Researcher: A methionine among leucine and valine side chains, with charged residues nearby, marks a largely helical site on our target, a bacterial-like globin family protein from Methyloversatilis.

The target sequence is: MTSGATRPPSMFQQIGGEAPLRRLVNAFYDIVETHPDGAPVHALHQHGFGVAHLREAQFEFLCGFLGGPRYYAERMGHANLRQMHAHVAISQEEIVSWLRCMVHAIEATDIPMDVAPKLMQHLTRAAEALKNRP

The starting minibinder is: MKSVVKYPSTSGFFELLKEFREFLRGIPELYKGNEIARELVIKYRDLLQKNAEKIKTALLEKADPEEKIKILKRFKEFKKDLKEDLKIA

Predicted starting complex, target first:
């Protein structure tokens, strides 16, 4: 059996699982609502389907995205980022705002220091998939 | 009571720094936009530098004098290289 050799831990495992990820998501949304860097994302959220649901939905999505439990996909039948945001205009401004807020959230929480750069690489790819305007 | 933070070995630390620098150099190509690439590189550079200083400090606390000299030299080289990467973005 060679299939089990040298399998690296998932990003979800490296972060420390659900509790640290939930703290990260909560910090992120707090920053979106209060920090100047978050203003474009905050405005987008206020025109959407309510801020309270966004924390849980993003937590569920990120769990699966990072290699943990696929809560969002199991509940919604898919985890397609573009489909999730099809009715929301997302430009470069919102993408930059989102990523800057995520850096602040990482700095404000217990994400391991040797994991944080790798996490940002993964999140940059996710954010790029959301852009649907110039 | 401070919890013990898990840190990489000295060689793992510098490999992490190398990997992240390679990622930063790819951002302008990935986004094509001058402004978003610059903002992201600055933000990511700050994140990396802050974490790297903390890890460097922890490694120095456990290193013997000869190893400390090697760590400090390699870290100085990293900071110089990172500054050059920023000029590209």
């Amino acid at each position: 059996m060679t299939s089990g050799a040298t399998r690296p831990p998932s990003m979800f495992q490296q972060i420390g699982g659900e509790a640290p990820l939930r703290r990260l998501v909560n910090a992120f949304y707090d920053i979106v609502e209060t920090h100047p860097d978050g203003a474009p994302v905050h405005a987008l959220h206020q025109h959407g389907f309510g801020v309270a649901h966004l924390r849980e939905a993003q937590f569920e999505f990120l769990c699966g995205f990072l290699g943990g439990p696929r809560y969002y996909a199991e509940r919604m039948g898919h985890a397609n980022l573009r489909q999730m945001h099809a009715h929301v205009a997302i430009s470069q401004e919102e993408i930059v705002s989102w990523l800057r807020c995520m850096v602040h959230a990482i700095e404000a929480t217990d994400i391991p220091m040797d994991v944080a750069p790798k996490l940002m690489q993964h999140l940059t790819r996710a954010a790029e998939a959301l852009k649907n305007r110039p | 009571m401070k919890s013990v933070v898990k840190y990489p070995s000295t060689s793992g630390f510098f490999e992490l720094l190398k990997e992240f620098r390679e990622f930063l150099r790819g951002i302008p190509e990935l986004y094509k936009g001058n402004e978003i690439a610059r903002e992201l590189v600055i933000k990511y550079r700050d994140l990396l530098q802050k974490n790297a200083e903390k890890i460097k400090t922890a490694l120095l606390e456990k290193a013997d004098p000869e190893e400390k000299i090697k760590i400090l030299k390699r870290f100085k080289e990293f900071k110089k290289d990172l500054k050059e990467d920023l000029k590209i973005a």

What does L30I+I36Q+K43M do for this binder?

Modeller: It is predicted to bind far better and becomes the template, the design that further substitutions build on. All structures and binding effects here are computed, not measured. The starting binder has no reliable placement, whereas this one docks, with M43 in its second helix against target R100, V103 and H104. Replacing lysine plausibly removes repulsion from R100 and offers V103 a nonpolar partner. Binder I30 and Q36 only graze the target, but their contributions cannot be separated out.

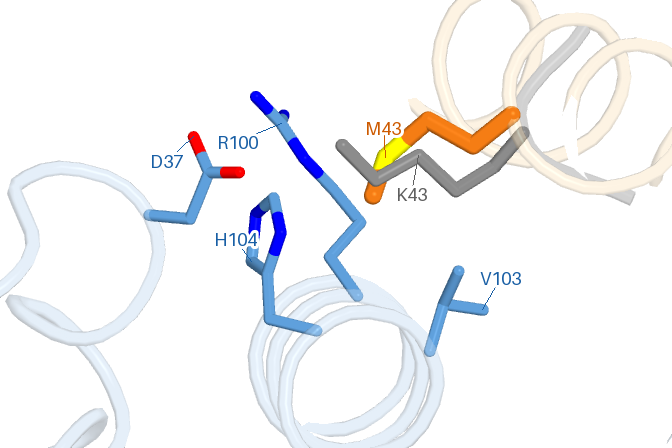
K43M beside target D37, R100, V103 and H104, with the old side chain gray, the new one orange and target residues blue. Here and below, any dashes link polar atoms that lie close in one sampled model; the text goes by what most predictions agree on, which may be fewer bonds.

Researcher: What about L16Y+F20V+L40G?

Modeller: Predicted binding is much weaker, so the template stays. Its first helix sets L16 against target D114 and F20 against P117, while L40 in its second helix covers target V96, L99 and R100. The variant has no dependable placement. Glycine removes that hydrophobic cover and may also loosen the helix.

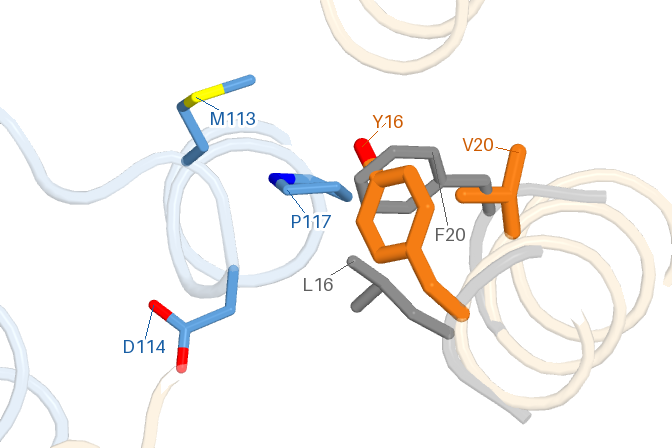
L16Y+F20V near target M113, D114 and P117.

Researcher: And F23V+N51V?

Modeller: That is predicted to bind worse and is dropped. F23, in the first helix, reaches target M120 and Q121, whereas the shorter valine meets only P117. Binder V51 still rests against target M113 but cannot make asparagine's hydrogen bond to its backbone. Either loss could matter.

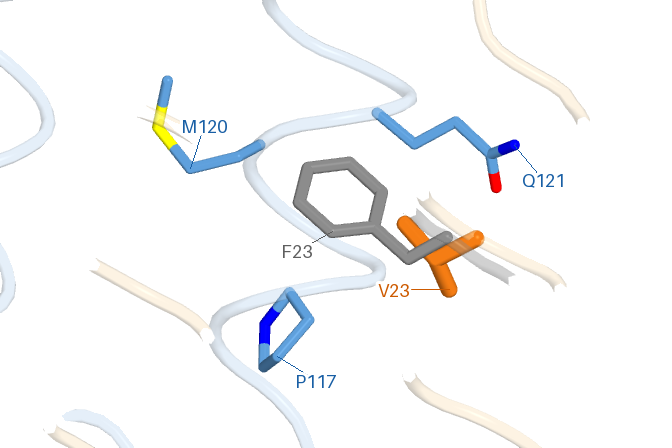
F23V with target P117, M120 and Q121.

Researcher: How does V5T+L40M fare?

Modeller: It underperforms the template in silico. Binder loop position 5 keeps its contact with target P112. M40 retains target V96 and L99 but loses R100, so flexible methionine may fill this spot less well. Elsewhere, binder F23 loses target M120, while binder I55 gains M113.

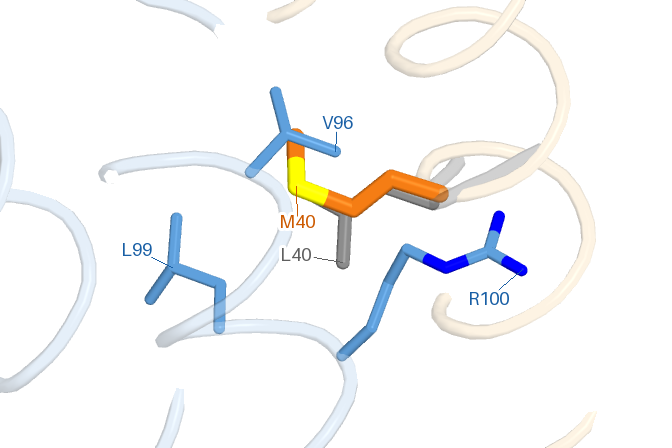
L40M facing target V96, L99 and R100.

Researcher: What happens with V5N+F23Q+M43R?

Modeller: Predicted affinity is far lower, and the design is discarded. No clear binding mode remains after three nonpolar contact residues turn polar or charged. Arginine puts a positive charge back beside target R100, as the starting lysine did, which suggests repulsion as one cause.

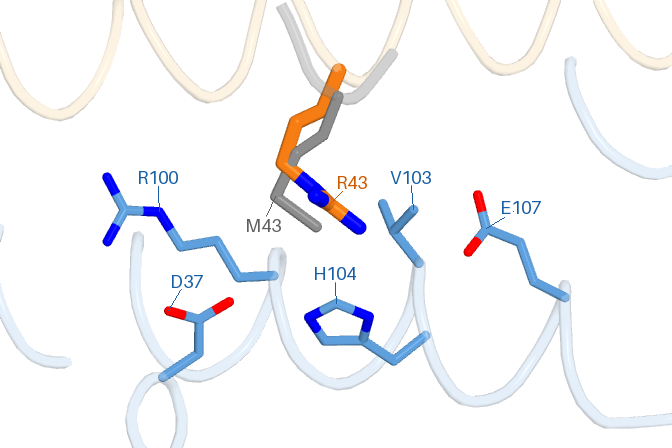
M43R among target D37, R100, V103, H104 and E107.

Researcher: What is the effect of A37K+E39P?

Modeller: It is expected to hurt badly, so neither substitution is kept. In the template, A37 brushes target Q92 and V96, and E39 forms a salt bridge with target R100. The variant cannot be placed reliably. Proline removes that negative charge and probably distorts the second helix, while lysine may crowd the space alanine occupied.

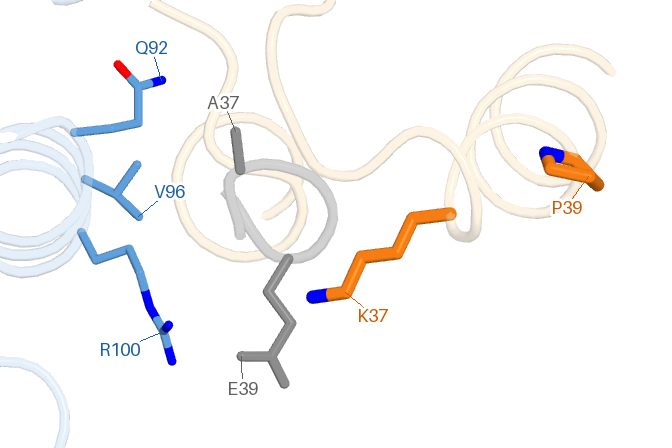
A37K+E39P laid onto the template's pose, near target Q92, V96 and R100.

Researcher: And L16F+F20L+L40V?

Modeller: It is predicted to bind much worse than the template. All three side chains stay hydrophobic, yet the docking becomes uncertain, so shape appears to matter. Valine at binder position 40 has less reach toward target V96, L99 and R100, and suits a helix less well than leucine.

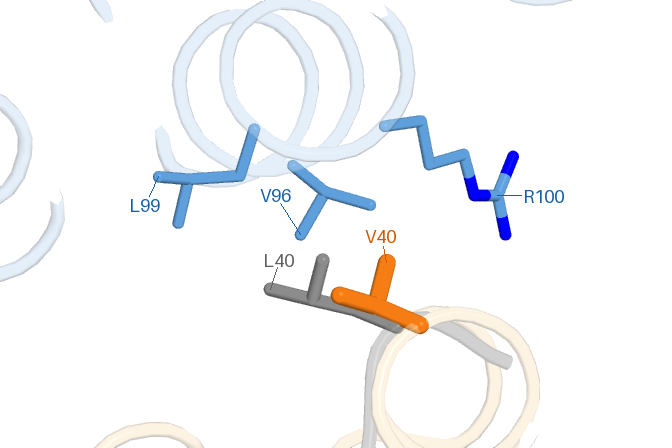
L40V opposite target V96, L99 and R100.

Researcher: What does L40F+V41I give?

Modeller: Predicted binding is stronger, and this becomes the template. F40 gives up target V96, keeps L99 and R100, and adds V103, M120 and T124. Its ring seems to span the hydrophobic patch, even as binder F23 loses M120 and binder Y44 loses V103 and T124. Binder I30 also gains a backbone hydrogen bond to target Q92. I41 makes no consistent contact, so F40 is the likelier contributor, though it is not isolated.

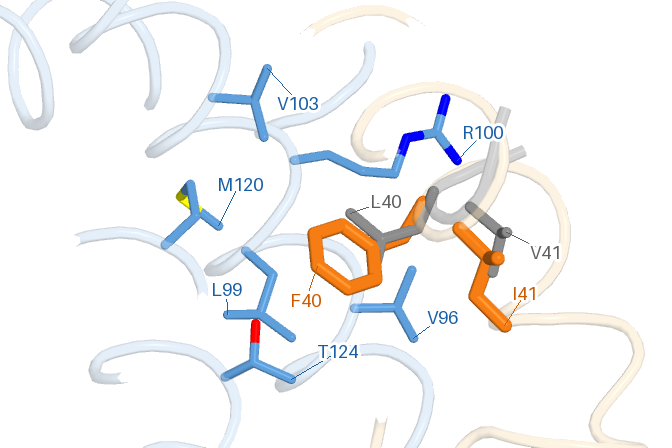
L40F+V41I with target V96, L99, R100, V103, M120 and T124.

Researcher: How about F23L+F40V?

Modeller: It falls far short of the template in silico. V40 holds only target L99, and L23 keeps target P117 and K118 but loses Q121. The binder shifts, and its loop between the helices loses contacts with target Q92, I95 and E128. The two rings may help seat that loop too.

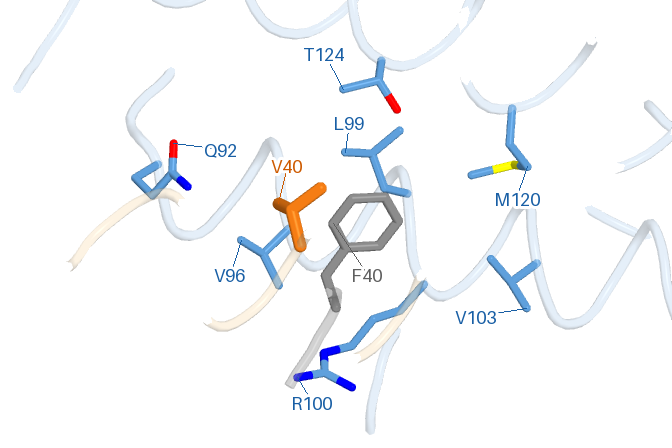
F40V with target Q92, V96, L99, R100, V103, M120 and T124.

Researcher: What comes of F23K+L47G?

Modeller: Predicted affinity is much lower, leaving the template unchanged. F23 lies against target P117, K118 and Q121, and binder L47 against M120, but the variant finds no convincing position. Lysine may be repelled by K118, while glycine strips a hydrophobic contact from the second helix.

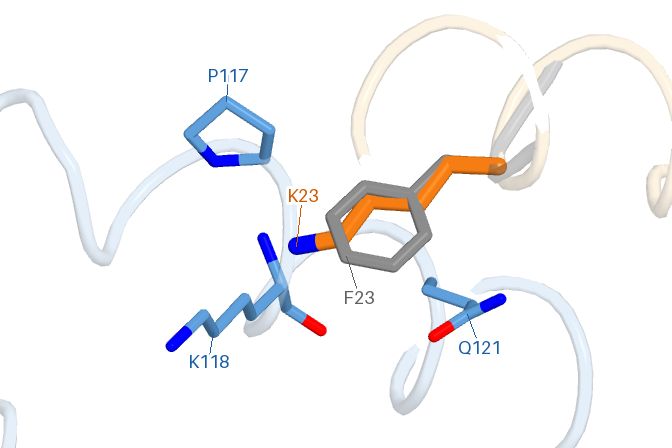
F23K laid onto the template's pose, beside target P117, K118 and Q121.

Researcher: And V4F+F23Y?

Modeller: This is predicted to bind better, and both substitutions carry forward. Y23 keeps the same target partners, P117, K118 and Q121, and its hydroxyl may suit these partly polar surroundings. Binder F4 has no persistent contact in this design. Binder L47 gains target E107, while E39 loses its salt bridge. The contacts do not clearly explain the gain.

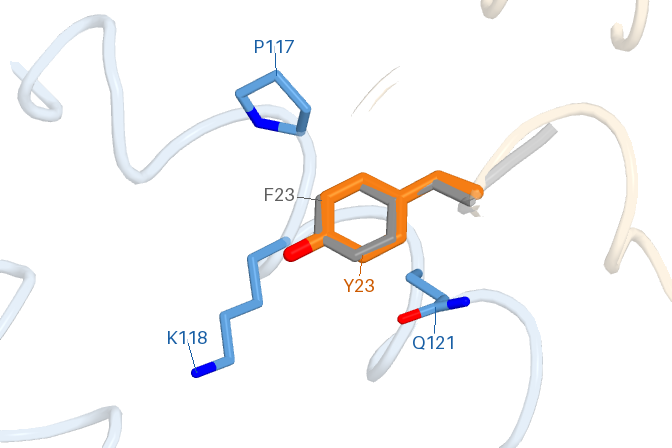
F23Y against target P117, K118 and Q121.

Researcher: What does N34S+K54R do?

Modeller: It is expected to help and joins the template. Both direct contacts actually thin out: S34 in the loop only skims target Q92, as R54 in the second helix does target M113. The salt bridge from binder E39 to target R100 returns, so the benefit may be indirect.

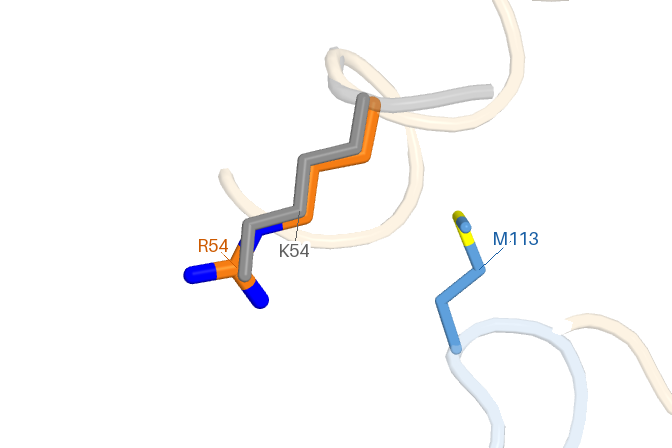
K54R next to target M113.

Researcher: How does Y31N+M43T compare?

Modeller: Predicted binding is far weaker, and the pair is set aside. Binder Y31 reaches from the loop to target I95, L99 and T124 and hydrogen-bonds to the backbone of T124 and E128. With both Y31 and M43 replaced by small polar residues, no trustworthy placement remains, plausibly because too much nonpolar contact is gone.

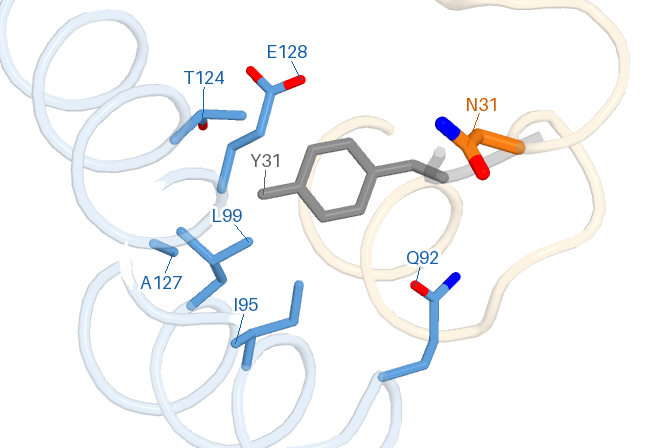
Y31N laid onto the template's pose, with target Q92, I95, L99, T124, A127 and E128.

Researcher: What about G26D+Y31F+L48I?

Modeller: Predicted affinity is higher, making this the template. F31 gives up tyrosine's hydrogen bonds but adds target Q92 and V96 to its packing, suggesting that the ring matters more than the hydroxyl. The backbone of binder D26 gains a hydrogen bond to target R125, and I48 keeps leucine's contact with target P117. Any of the three could contribute. The E39 salt bridge disappears again, so it looks dispensable.

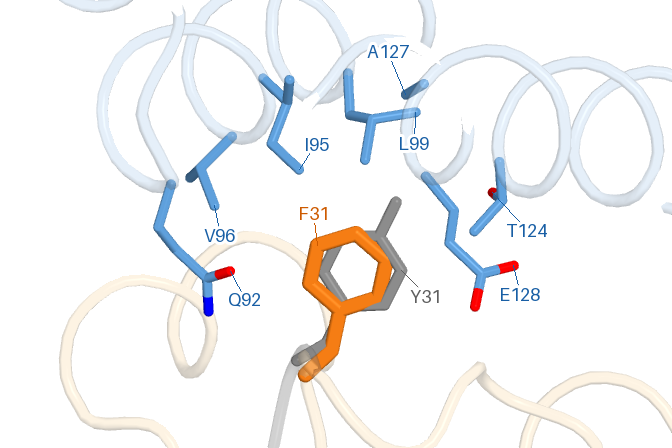
Y31F among target Q92, I95, V96, L99, T124, A127 and E128.

Researcher: And L47P+I55L?

Modeller: It is predicted to bind far worse and is not adopted. L47 rests on target E107 and M120, whereas proline just grazes V103 and E107 and probably disturbs the second helix. Binder position 55 loses target M113 and D114. The first helix's contacts rearrange too, with Y23 leaving target P117 and meeting M120 and T124.

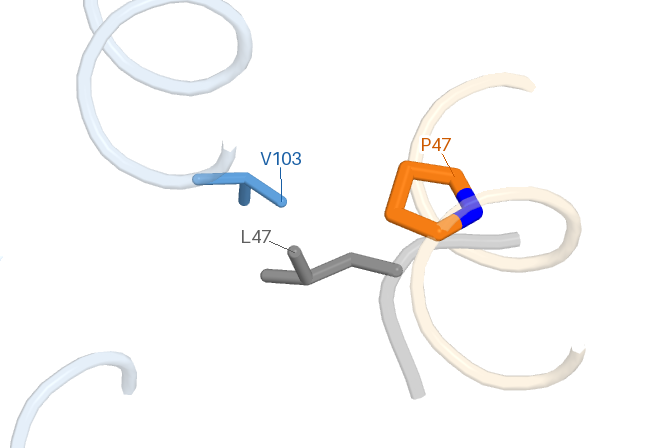
L47P near target V103, with the old binder laid onto the new pose.

Researcher: What is the result of K6D+L47I?

Modeller: It underperforms heavily in silico, so the template holds. I47 keeps target E107 but loses M120, as proline did. Binder position 6 loses its backbone hydrogen bond to target D114, perhaps because the two aspartates repel. Nearby, binder K2 loses its hydrogen bonds to the target backbone at E107 and T109.

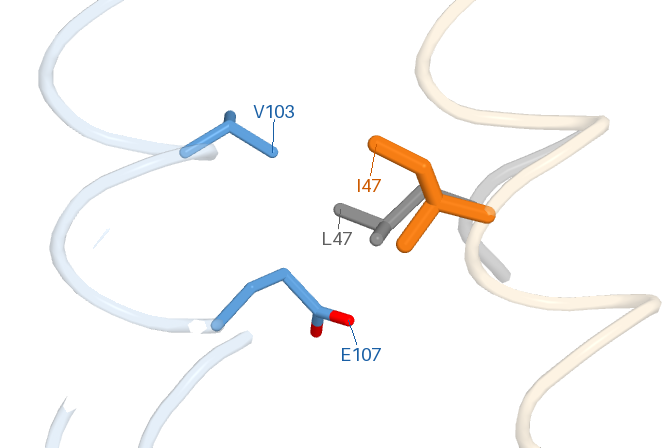
L47I near target V103 and E107, with the old binder laid onto the new pose.

Researcher: How does M1I+Q36R+A37Y fare?

Modeller: It is expected to hurt greatly and is left behind. Binder M1 has no regular contact, Q36 leans on target Q92, and A37 lightly meets Q92 and V96. The variant has no well-defined docking. Tyrosine, like lysine earlier, may be too bulky at position 37, though neither appears alone.

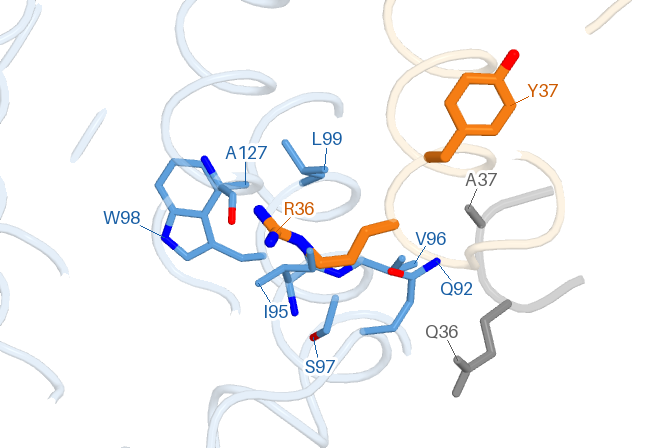
Q36R+A37Y laid onto the template's pose, with target residues including Q92, I95, V96 and L99.

Researcher: And D26N+E39D?

Modeller: Predicted binding is much weaker, and the template stands. N26 loses the backbone hydrogen bond to target R125 and merely brushes Q121. The shorter D39 no longer reaches target R100, and binder F40 loses T124. Charge at position 26 and length at position 39 may each matter near these arginines.

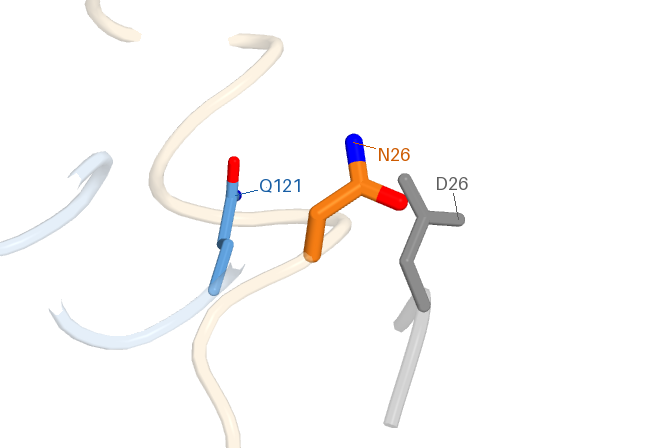
D26N beside target Q121.

Researcher: Which design is best overall?

Modeller: The one carrying V4F+F23Y+G26D+L30I+Y31F+N34S+I36Q+L40F+V41I+K43M+L48I+K54R. It is predicted to bind far better than the start, with a confidently modelled interface.

Its sequence is: MKSFVKYPSTSGFFELLKEFREYLRDIPEIFKGSEQAREFIIMYRDLIQKNAERIKTALLEKADPEEKIKILKRFKEFKKDLKEDLKIA

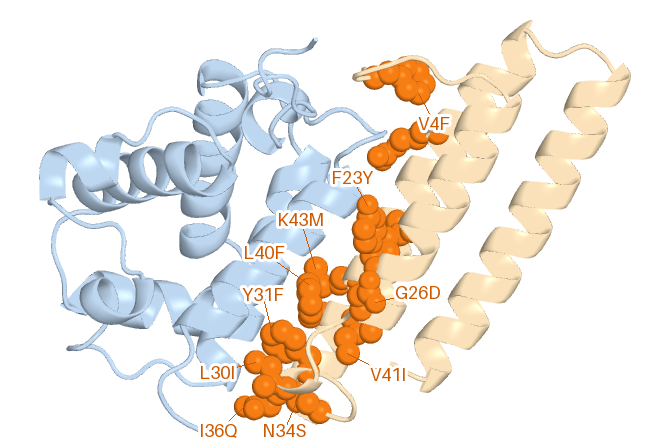
The whole final complex, with the target pale blue, the binder pale orange and side chains that differ from the start as orange spheres.

Researcher: What does this target want from a binder?

Modeller: The predictions favor broad hydrophobic cover of target I95, V96, L99, V103 and M120, supplied by phenylalanines at binder positions 31 and 40, methionine at 43 and leucine at 47. They also favor aromatic rings at binder positions 20 and 23 around target P117. At the edges, they prefer binder D26 and E39 near target R125 and R100, even without a lasting salt bridge, and an N-terminal stretch that hydrogen-bonds along the target loop around M113 and D114.

They disfavor smaller or nonaromatic replacements for those rings, positive charge at binder position 23 or 43, negative charge at 6, bulk at 37, and glycine or proline in the second helix. Because the substitutions come in groups, each of these preferences remains an inference.